User: The target is Alba, an archaeal DNA/RNA-binding protein, and the binder is a nanobody, numbered sequentially.

Target sequence: MPNNPDNAILIGSKPLMSYVLAVVTQLGNGKKEILIKARGNAISKAVDVAELLKNKFAPGTTIADIKTATEQMKSHDGRDVGVSTIAILIKKPA

Starting nanobody: QVQLQESGGGLVQAGGSLRLSCAASGSILSKNINGWYRQAPGKQREFVAISPEEETYLAGSVKGRFTISRDNAKNTVYLQMNSLEPEDTAVYYCNVFRKMKLYWGQGTQVTVSA

Predicted complex (target, then binder):
Amino acid sequence: MPNNPDNAILIGSKPLMSYVLAVVTQLGNGKKEILIKARGNAISKAVDVAELLKNKFAPGTTIADIKTATEQMKSHDGRDVGVSTIAILIKKPA
Amino acid sequence: QVQLQESGGGLVQAGGSLRLSCAASGSILSKNINGWYRQAPGKQREFVAISPEEETYLAGSVKGRFTISRDNAKNTVYLQMNSLEPEDTAVYYCNVFRKMKLYWGQGTQVTVSA
Repeated sequence: MPNNPDNAILIGSKPLMSYVLAVVTQLGNGKKEILIKARGNAISKAVDVAELLKNKFAPGTTIADIKTATEQMKSHDGRDVGVSTIAILIKKPA
Repeated sequence: QVQLQESGGGLVQAGGSLRLSCAASGSILSKNINGWYRQAPGKQREFVAISPEEETYLAGSVKGRFTISRDNAKNTVYLQMNSLEPEDTAVYYCNVFRKMKLYWGQGTQVTVSA
């Protein structure tokens, strides 16, 4: 799975459509693949973004790979917590 | 290749309405994503309304007040803006995403006075 940060969109608290349109813009500017990344409760939104792109906003793209992991992060109070993550690879057709 | 031209902007009092038009070259509006974006002074461009083929999506700040529509015979996309507020003051741009390419119009100024 590509891990180039300049091809990644990090899913956070913005509205779902903001992320969908960010990916559309990257594709429209010539990017051939985009990595959609999320942690914790943002994972559902990341899947929504990928599905909306494939089915509606960028038909012809594919979900080429999905990876999950656990990352160790610091909570606000400094404790180590394990957080589930996802990375979804979106590609234009060859 | 693809050319977009916005029109219909201007000065309007708060509470008023405007209809923006985006005329496109050729028959490209069907089977594309058509959108309206705006940029207020000192702010980043933000989406206002977007329409993939069969559906419409509106930014939360304009939901219930703005409507995106299209007339494929005239190759034109519209943004109906009702109940305008001073915070809606911005340059409004239309765009088209077609075959993985993004095309922008040059923008039209909307100014909403108190």

All structures and binding effects here come from computation, not measurement.

For the first trial, determine whether predicted binding rises after I33L.

Reply: Yes, it rises. In the binder's CDR1, I33 rests against the target's F57, while leucine reaches both F57 and V24. Moving the branch farther from the backbone probably suits this hydrophobic helical surface. I33L enters the parent sequence.

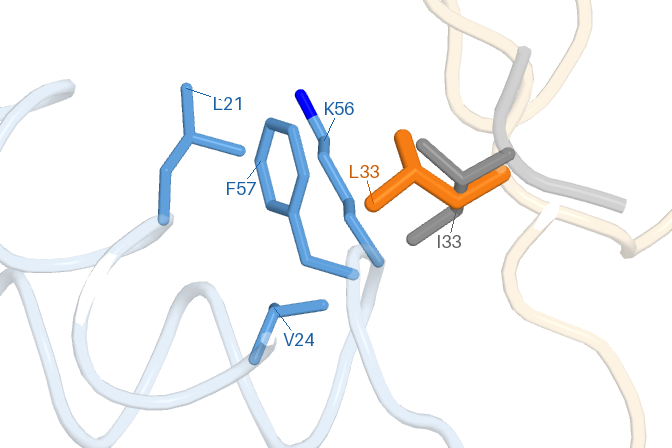
I33L near target L21, V24, K56 and F57, with the old side chain gray, the new one orange and target residues blue. Here and below, any dashes link polar atoms that lie close in one sampled model; some don't hold up in repeat predictions, and the text doesn't count them.

User: After I50L, does the nanobody bind Alba more or less avidly?

Reply: Less avidly, the prediction suggests. I50 in CDR2 touches the target's M17, L21 and F57, but leucine keeps only L21. The two are equally large and nonpolar, so shape is the likely difference.

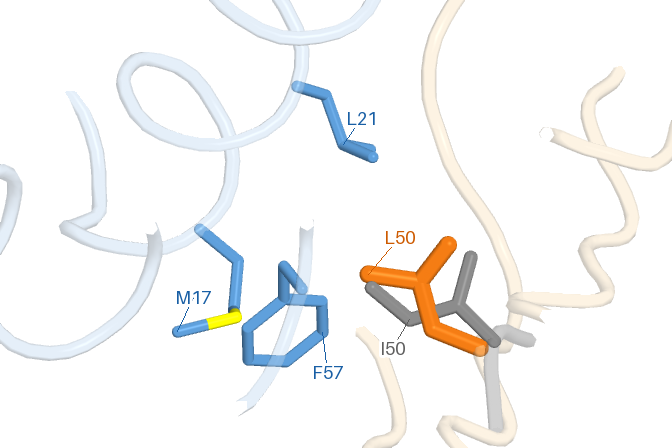
I50L near target M17, L21 and F57.

User: I only have budget for variants that improve binding. Does Y57P qualify?

Reply: It doesn't; predicted binding goes down. The binder's Y57, in CDR2, lies against the target's M17 and F57 and hydrogen-bonds to K56. Proline lacks the aromatic ring and hydroxyl, which may explain the decline, but the variant has no reliable pose.

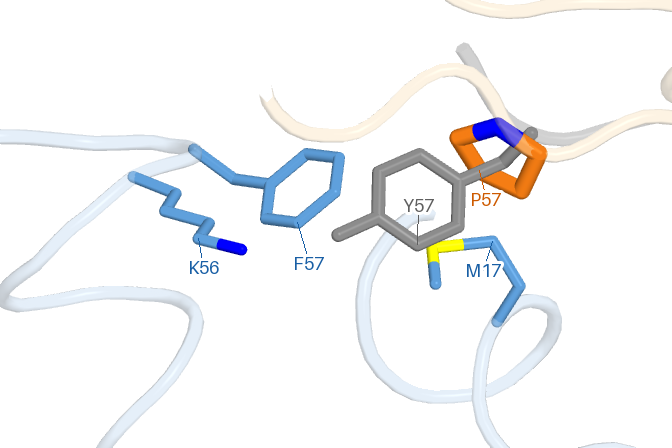
Y57P laid onto the parent's pose, near target M17, K56 and F57.

User: How should L33F rank against the parent sequence?

Reply: Far below it in predicted binding. L33 fits against the target's V24 and F57, whereas the phenylalanine variant cannot be placed with confidence. A flat, rigid ring may fit poorly where leucine sits.

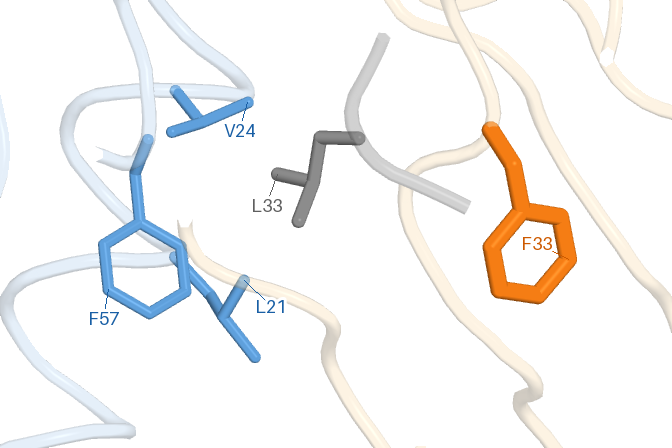
L33F laid onto the parent's pose, near target L21, V24 and F57.

User: Does Y57N leave affinity intact?

Reply: No, predicted affinity drops sharply, and the pose is uncertain. Asparagine can form hydrogen bonds, but is probably too short and polar to replace tyrosine against the target's M17 and F57.

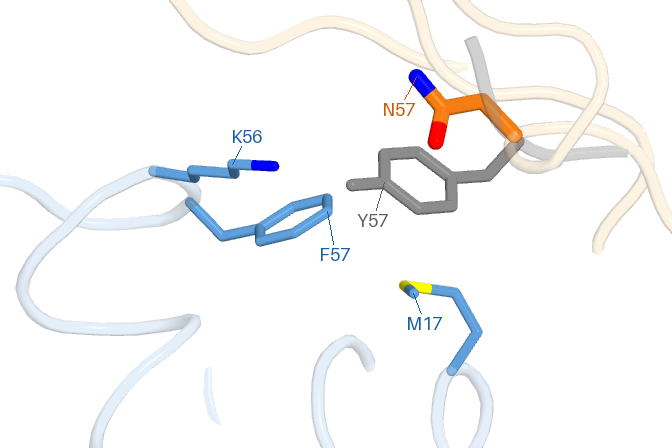
Y57N laid onto the parent's pose, near target M17, K56 and F57.

User: Should I expect L102Y to boost binding?

Reply: No, expect a steep decline. L102 in CDR3 lies close against a target helix at T25 and G28. A bulky tyrosine might disrupt that approach, though no dependable pose is available to show it.

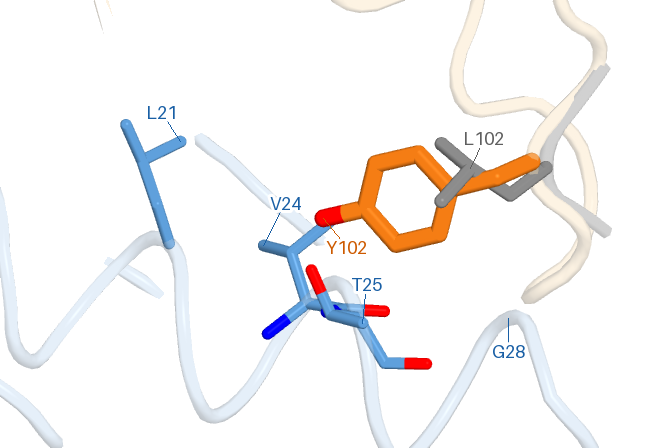
L102Y laid onto the parent's pose, near target L21, V24, T25 and G28.

User: Determine whether binding rises after F97Y.

Reply: No, it is predicted to fall a long way. F97 in CDR3 nestles among the target's V24, L27, G28 and A58. Tyrosine adds just a hydroxyl, yet the pose becomes uncertain. This nonpolar site may offer that group neither room nor a partner.

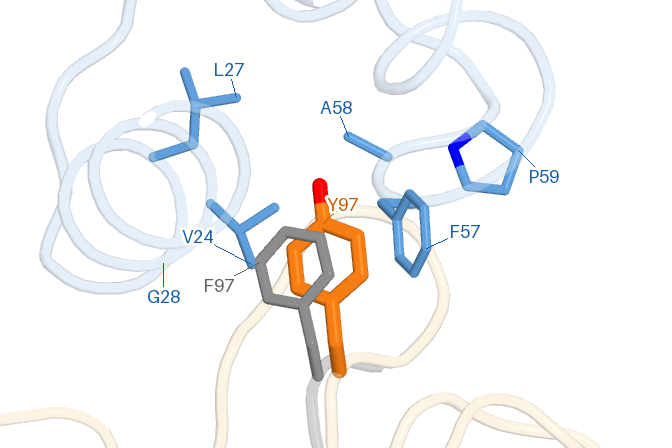
F97Y near target V24, L27, G28, F57, A58 and P59.

User: With F97P, is binding more or less avid?

Reply: Much less avid in the model, with no trustworthy pose. Proline probably cannot fill the space phenylalanine occupies between the target's V24 and A58, and it also constrains the CDR3 backbone.

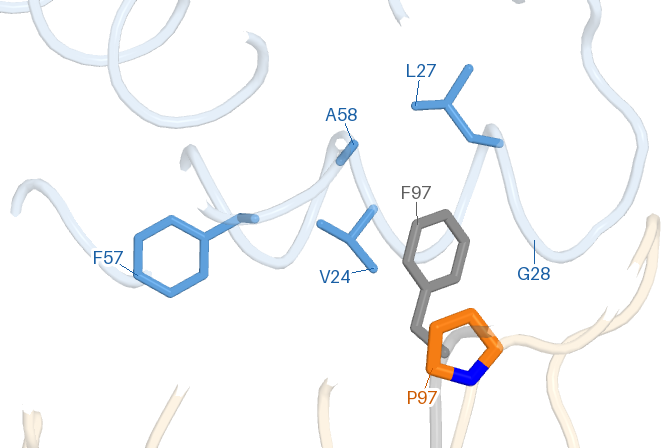
F97P laid onto the parent's pose, near target V24, L27, G28, F57 and A58.

User: Does L33W qualify for a budget limited to better binders?

Reply: It doesn't; computed binding goes down. Tryptophan keeps leucine's contacts with the target's V24 and F57, adds L21 and hydrogen-bonds to the F57 backbone. However, the binder's Y57 loses its bond to K56, and F97 leaves L27 and G28, suggesting that the bulk unsettles its neighbors. Size cannot be everything, since the smaller phenylalanine fares worse.

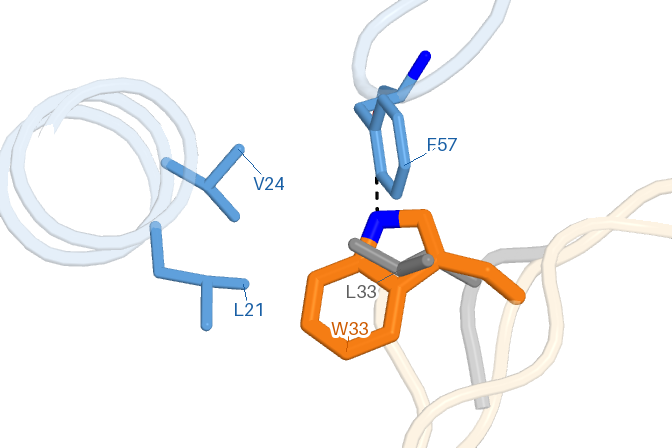
L33W near target L21, V24 and F57.

User: Where does P52K rank against the parent sequence?

Reply: Above it in predicted binding. P52 in CDR2 leans on the target's K56 and F57, whereas lysine hydrogen-bonds to the K56 backbone. Exposed carbonyls near a helix end can suit a positive side chain. That may outweigh the loss of contacts between the binder's Y37 and target L21, and between its F47 and I50 and target M17. P52K joins I33L in the parent sequence.

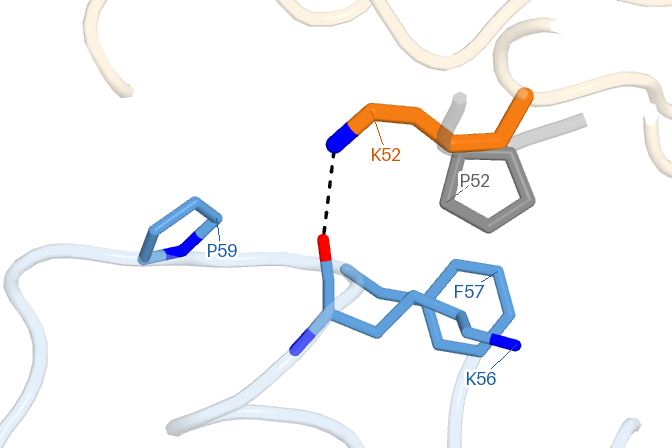
P52K near target K56, F57 and P59.

User: On this new parent sequence, does I50L leave affinity intact?

Reply: No, modelled affinity drops. Both residues now touch only the target's L21, but with leucine the binder's L33 loses V24. Isoleucine's shape may help keep the surrounding side chains seated.

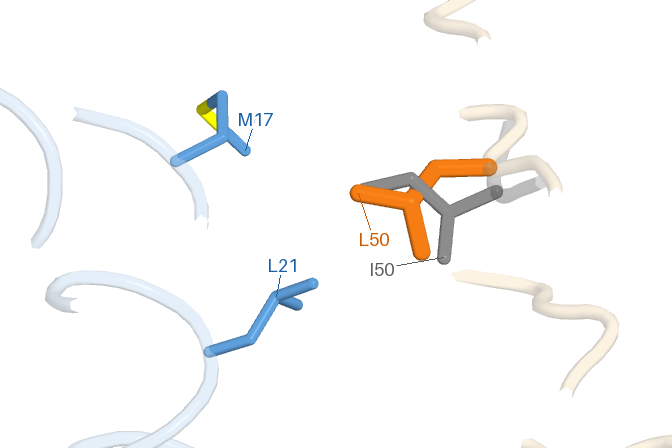
I50L near target M17 and L21.

User: Is M100G likely to boost binding?

Reply: No, expect a large decline. M100 in CDR3 stretches over the target's loop residues A58, G60, T61 and K92. Glycine offers only a backbone hydrogen bond to K92. The binder's K52 gains contact with F57, but that apparently cannot replace the missing side chain.

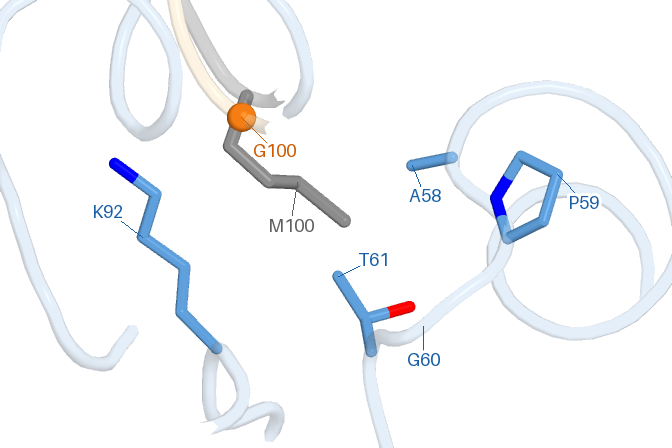
M100G near target A58, P59, G60, T61 and K92.

User: Determine whether F97L raises binding.

Reply: No, predicted binding falls. F97 here touches the target's V24, G28 and A58, while leucine reaches only V24. The binder's M100 also trades G60 for L27. Leucine supplies nonpolar chemistry but seemingly too little surface.

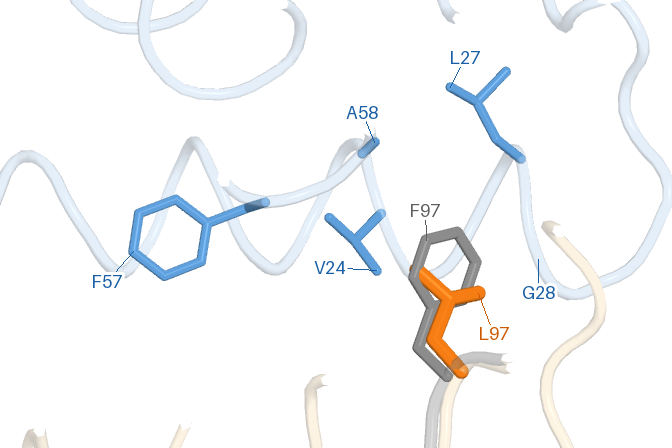
F97L near target V24, L27, G28, F57 and A58.

User: After K101R, does the nanobody bind more or less avidly?

Reply: Apparently neither; predicted binding looks about the same. Either side chain at this CDR3 position only grazes the target's G28, and the charge is conserved. The parent sequence keeps K101.

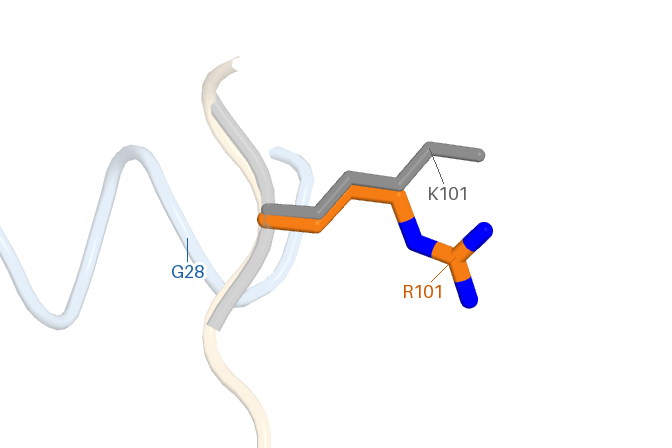
K101R near target G28.

User: My budget covers only improvements. Does L33V make the cut?

Reply: It doesn't; computed binding goes down sharply. The nanobody adopts a different pose, with valine on the target's M17 and L21 instead of V24 and F57. Valine may be too short to anchor the original arrangement.

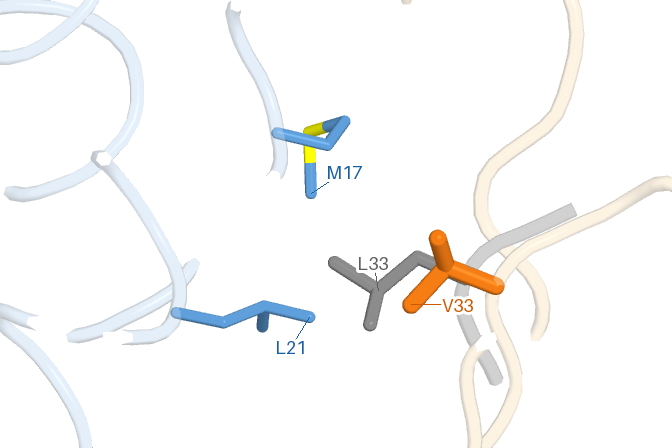
L33V near target M17 and L21, with the old binder laid onto the new pose.

User: How should Y57Q be ranked against the parent sequence?

Reply: Below it, by prediction. Glutamine keeps the target's M17 but gives up tyrosine's contact with F57 and hydrogen bond to K56, although the binder's E55 gains packing against K56. As with proline and asparagine, the missing ring is a plausible cause.

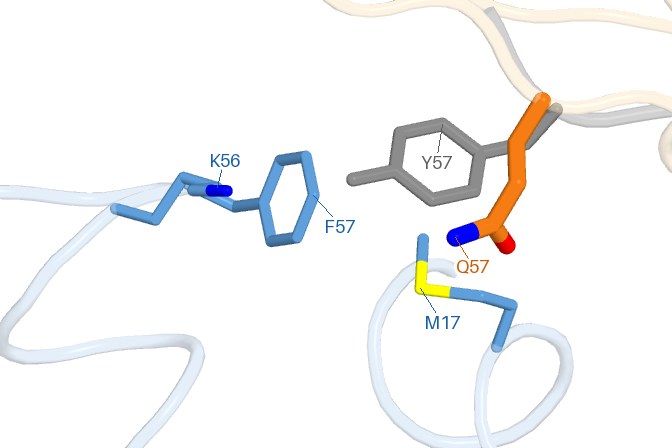
Y57Q near target M17, K56 and F57.

User: Does affinity stay intact with K52E?

Reply: No, it is predicted to drop. Glutamate rests on the target's K56 and F57 but loses the hydrogen bond to the K56 backbone. Like proline, it cannot donate to a carbonyl, which seems to matter more than having a charge opposite to K56's.

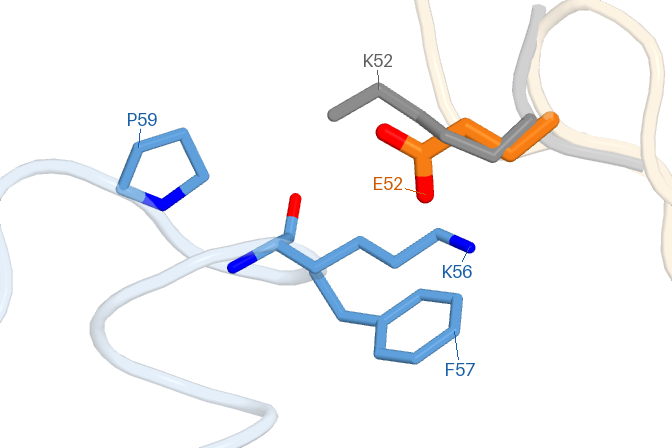
K52E near target K56, F57 and P59.

User: Should I expect a boost from M100F?

Reply: Yes, a boost is predicted. Phenylalanine retains methionine's contacts with the target's A58, G60, T61 and K92 and adds L27, P59 and P93, so the broad ring probably fills this site better. The binder's K52 also gains F57, while its Y57 loses the bond to K56. This substitution is kept.

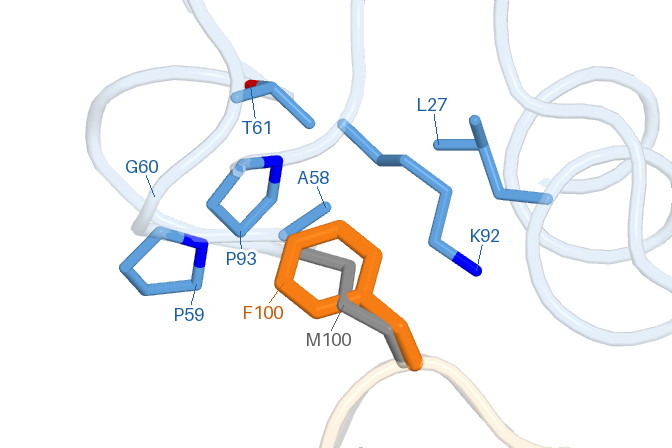
M100F near target L27, A58, P59, G60, T61, K92 and P93.

User: Which design is best overall, and what does Alba want from a binder?

Reply: I33L/P52K/M100F is best, with a confidently modelled interface and far better predicted binding than the start.

Final nanobody: QVQLQESGGGLVQAGGSLRLSCAASGSILSKNLNGWYRQAPGKQREFVAISKEEETYLAGSVKGRFTISRDNAKNTVYLQMNSLEPEDTAVYYCNVFRKFKLYWGQGTQVTVSA

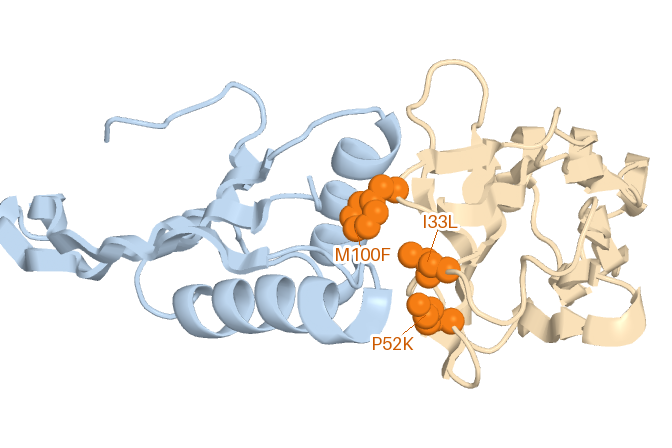
The final complex, with the target pale blue, the binder pale orange and side chains that differ from the start as orange spheres.

The predictions favor closely fitted hydrophobic side chains on Alba's helices and neighboring loops. On the binder, that means L33 against V24 and F57, I50 against L21, and L102 against T25 and G28. They favor aromatic rings at F97, between V24 and A58, at F100, across the loops bearing P59 and P93, and at Y57, against M17.

At the target's K56, they favor a donor to the backbone, supplied by the binder's K52. The binder's E55 forms a salt bridge with K56 and its F47 touches L21, though neither is varied. Position 101 tolerates lysine or arginine.

The predictions argue against aromatics or valine at 33, leucine at 50, glutamate at 52, tyrosine at 97 or 102, and smaller replacements for Y57, F97 or residue 100. Added contacts appear to help only when the rest of the interface can accommodate them.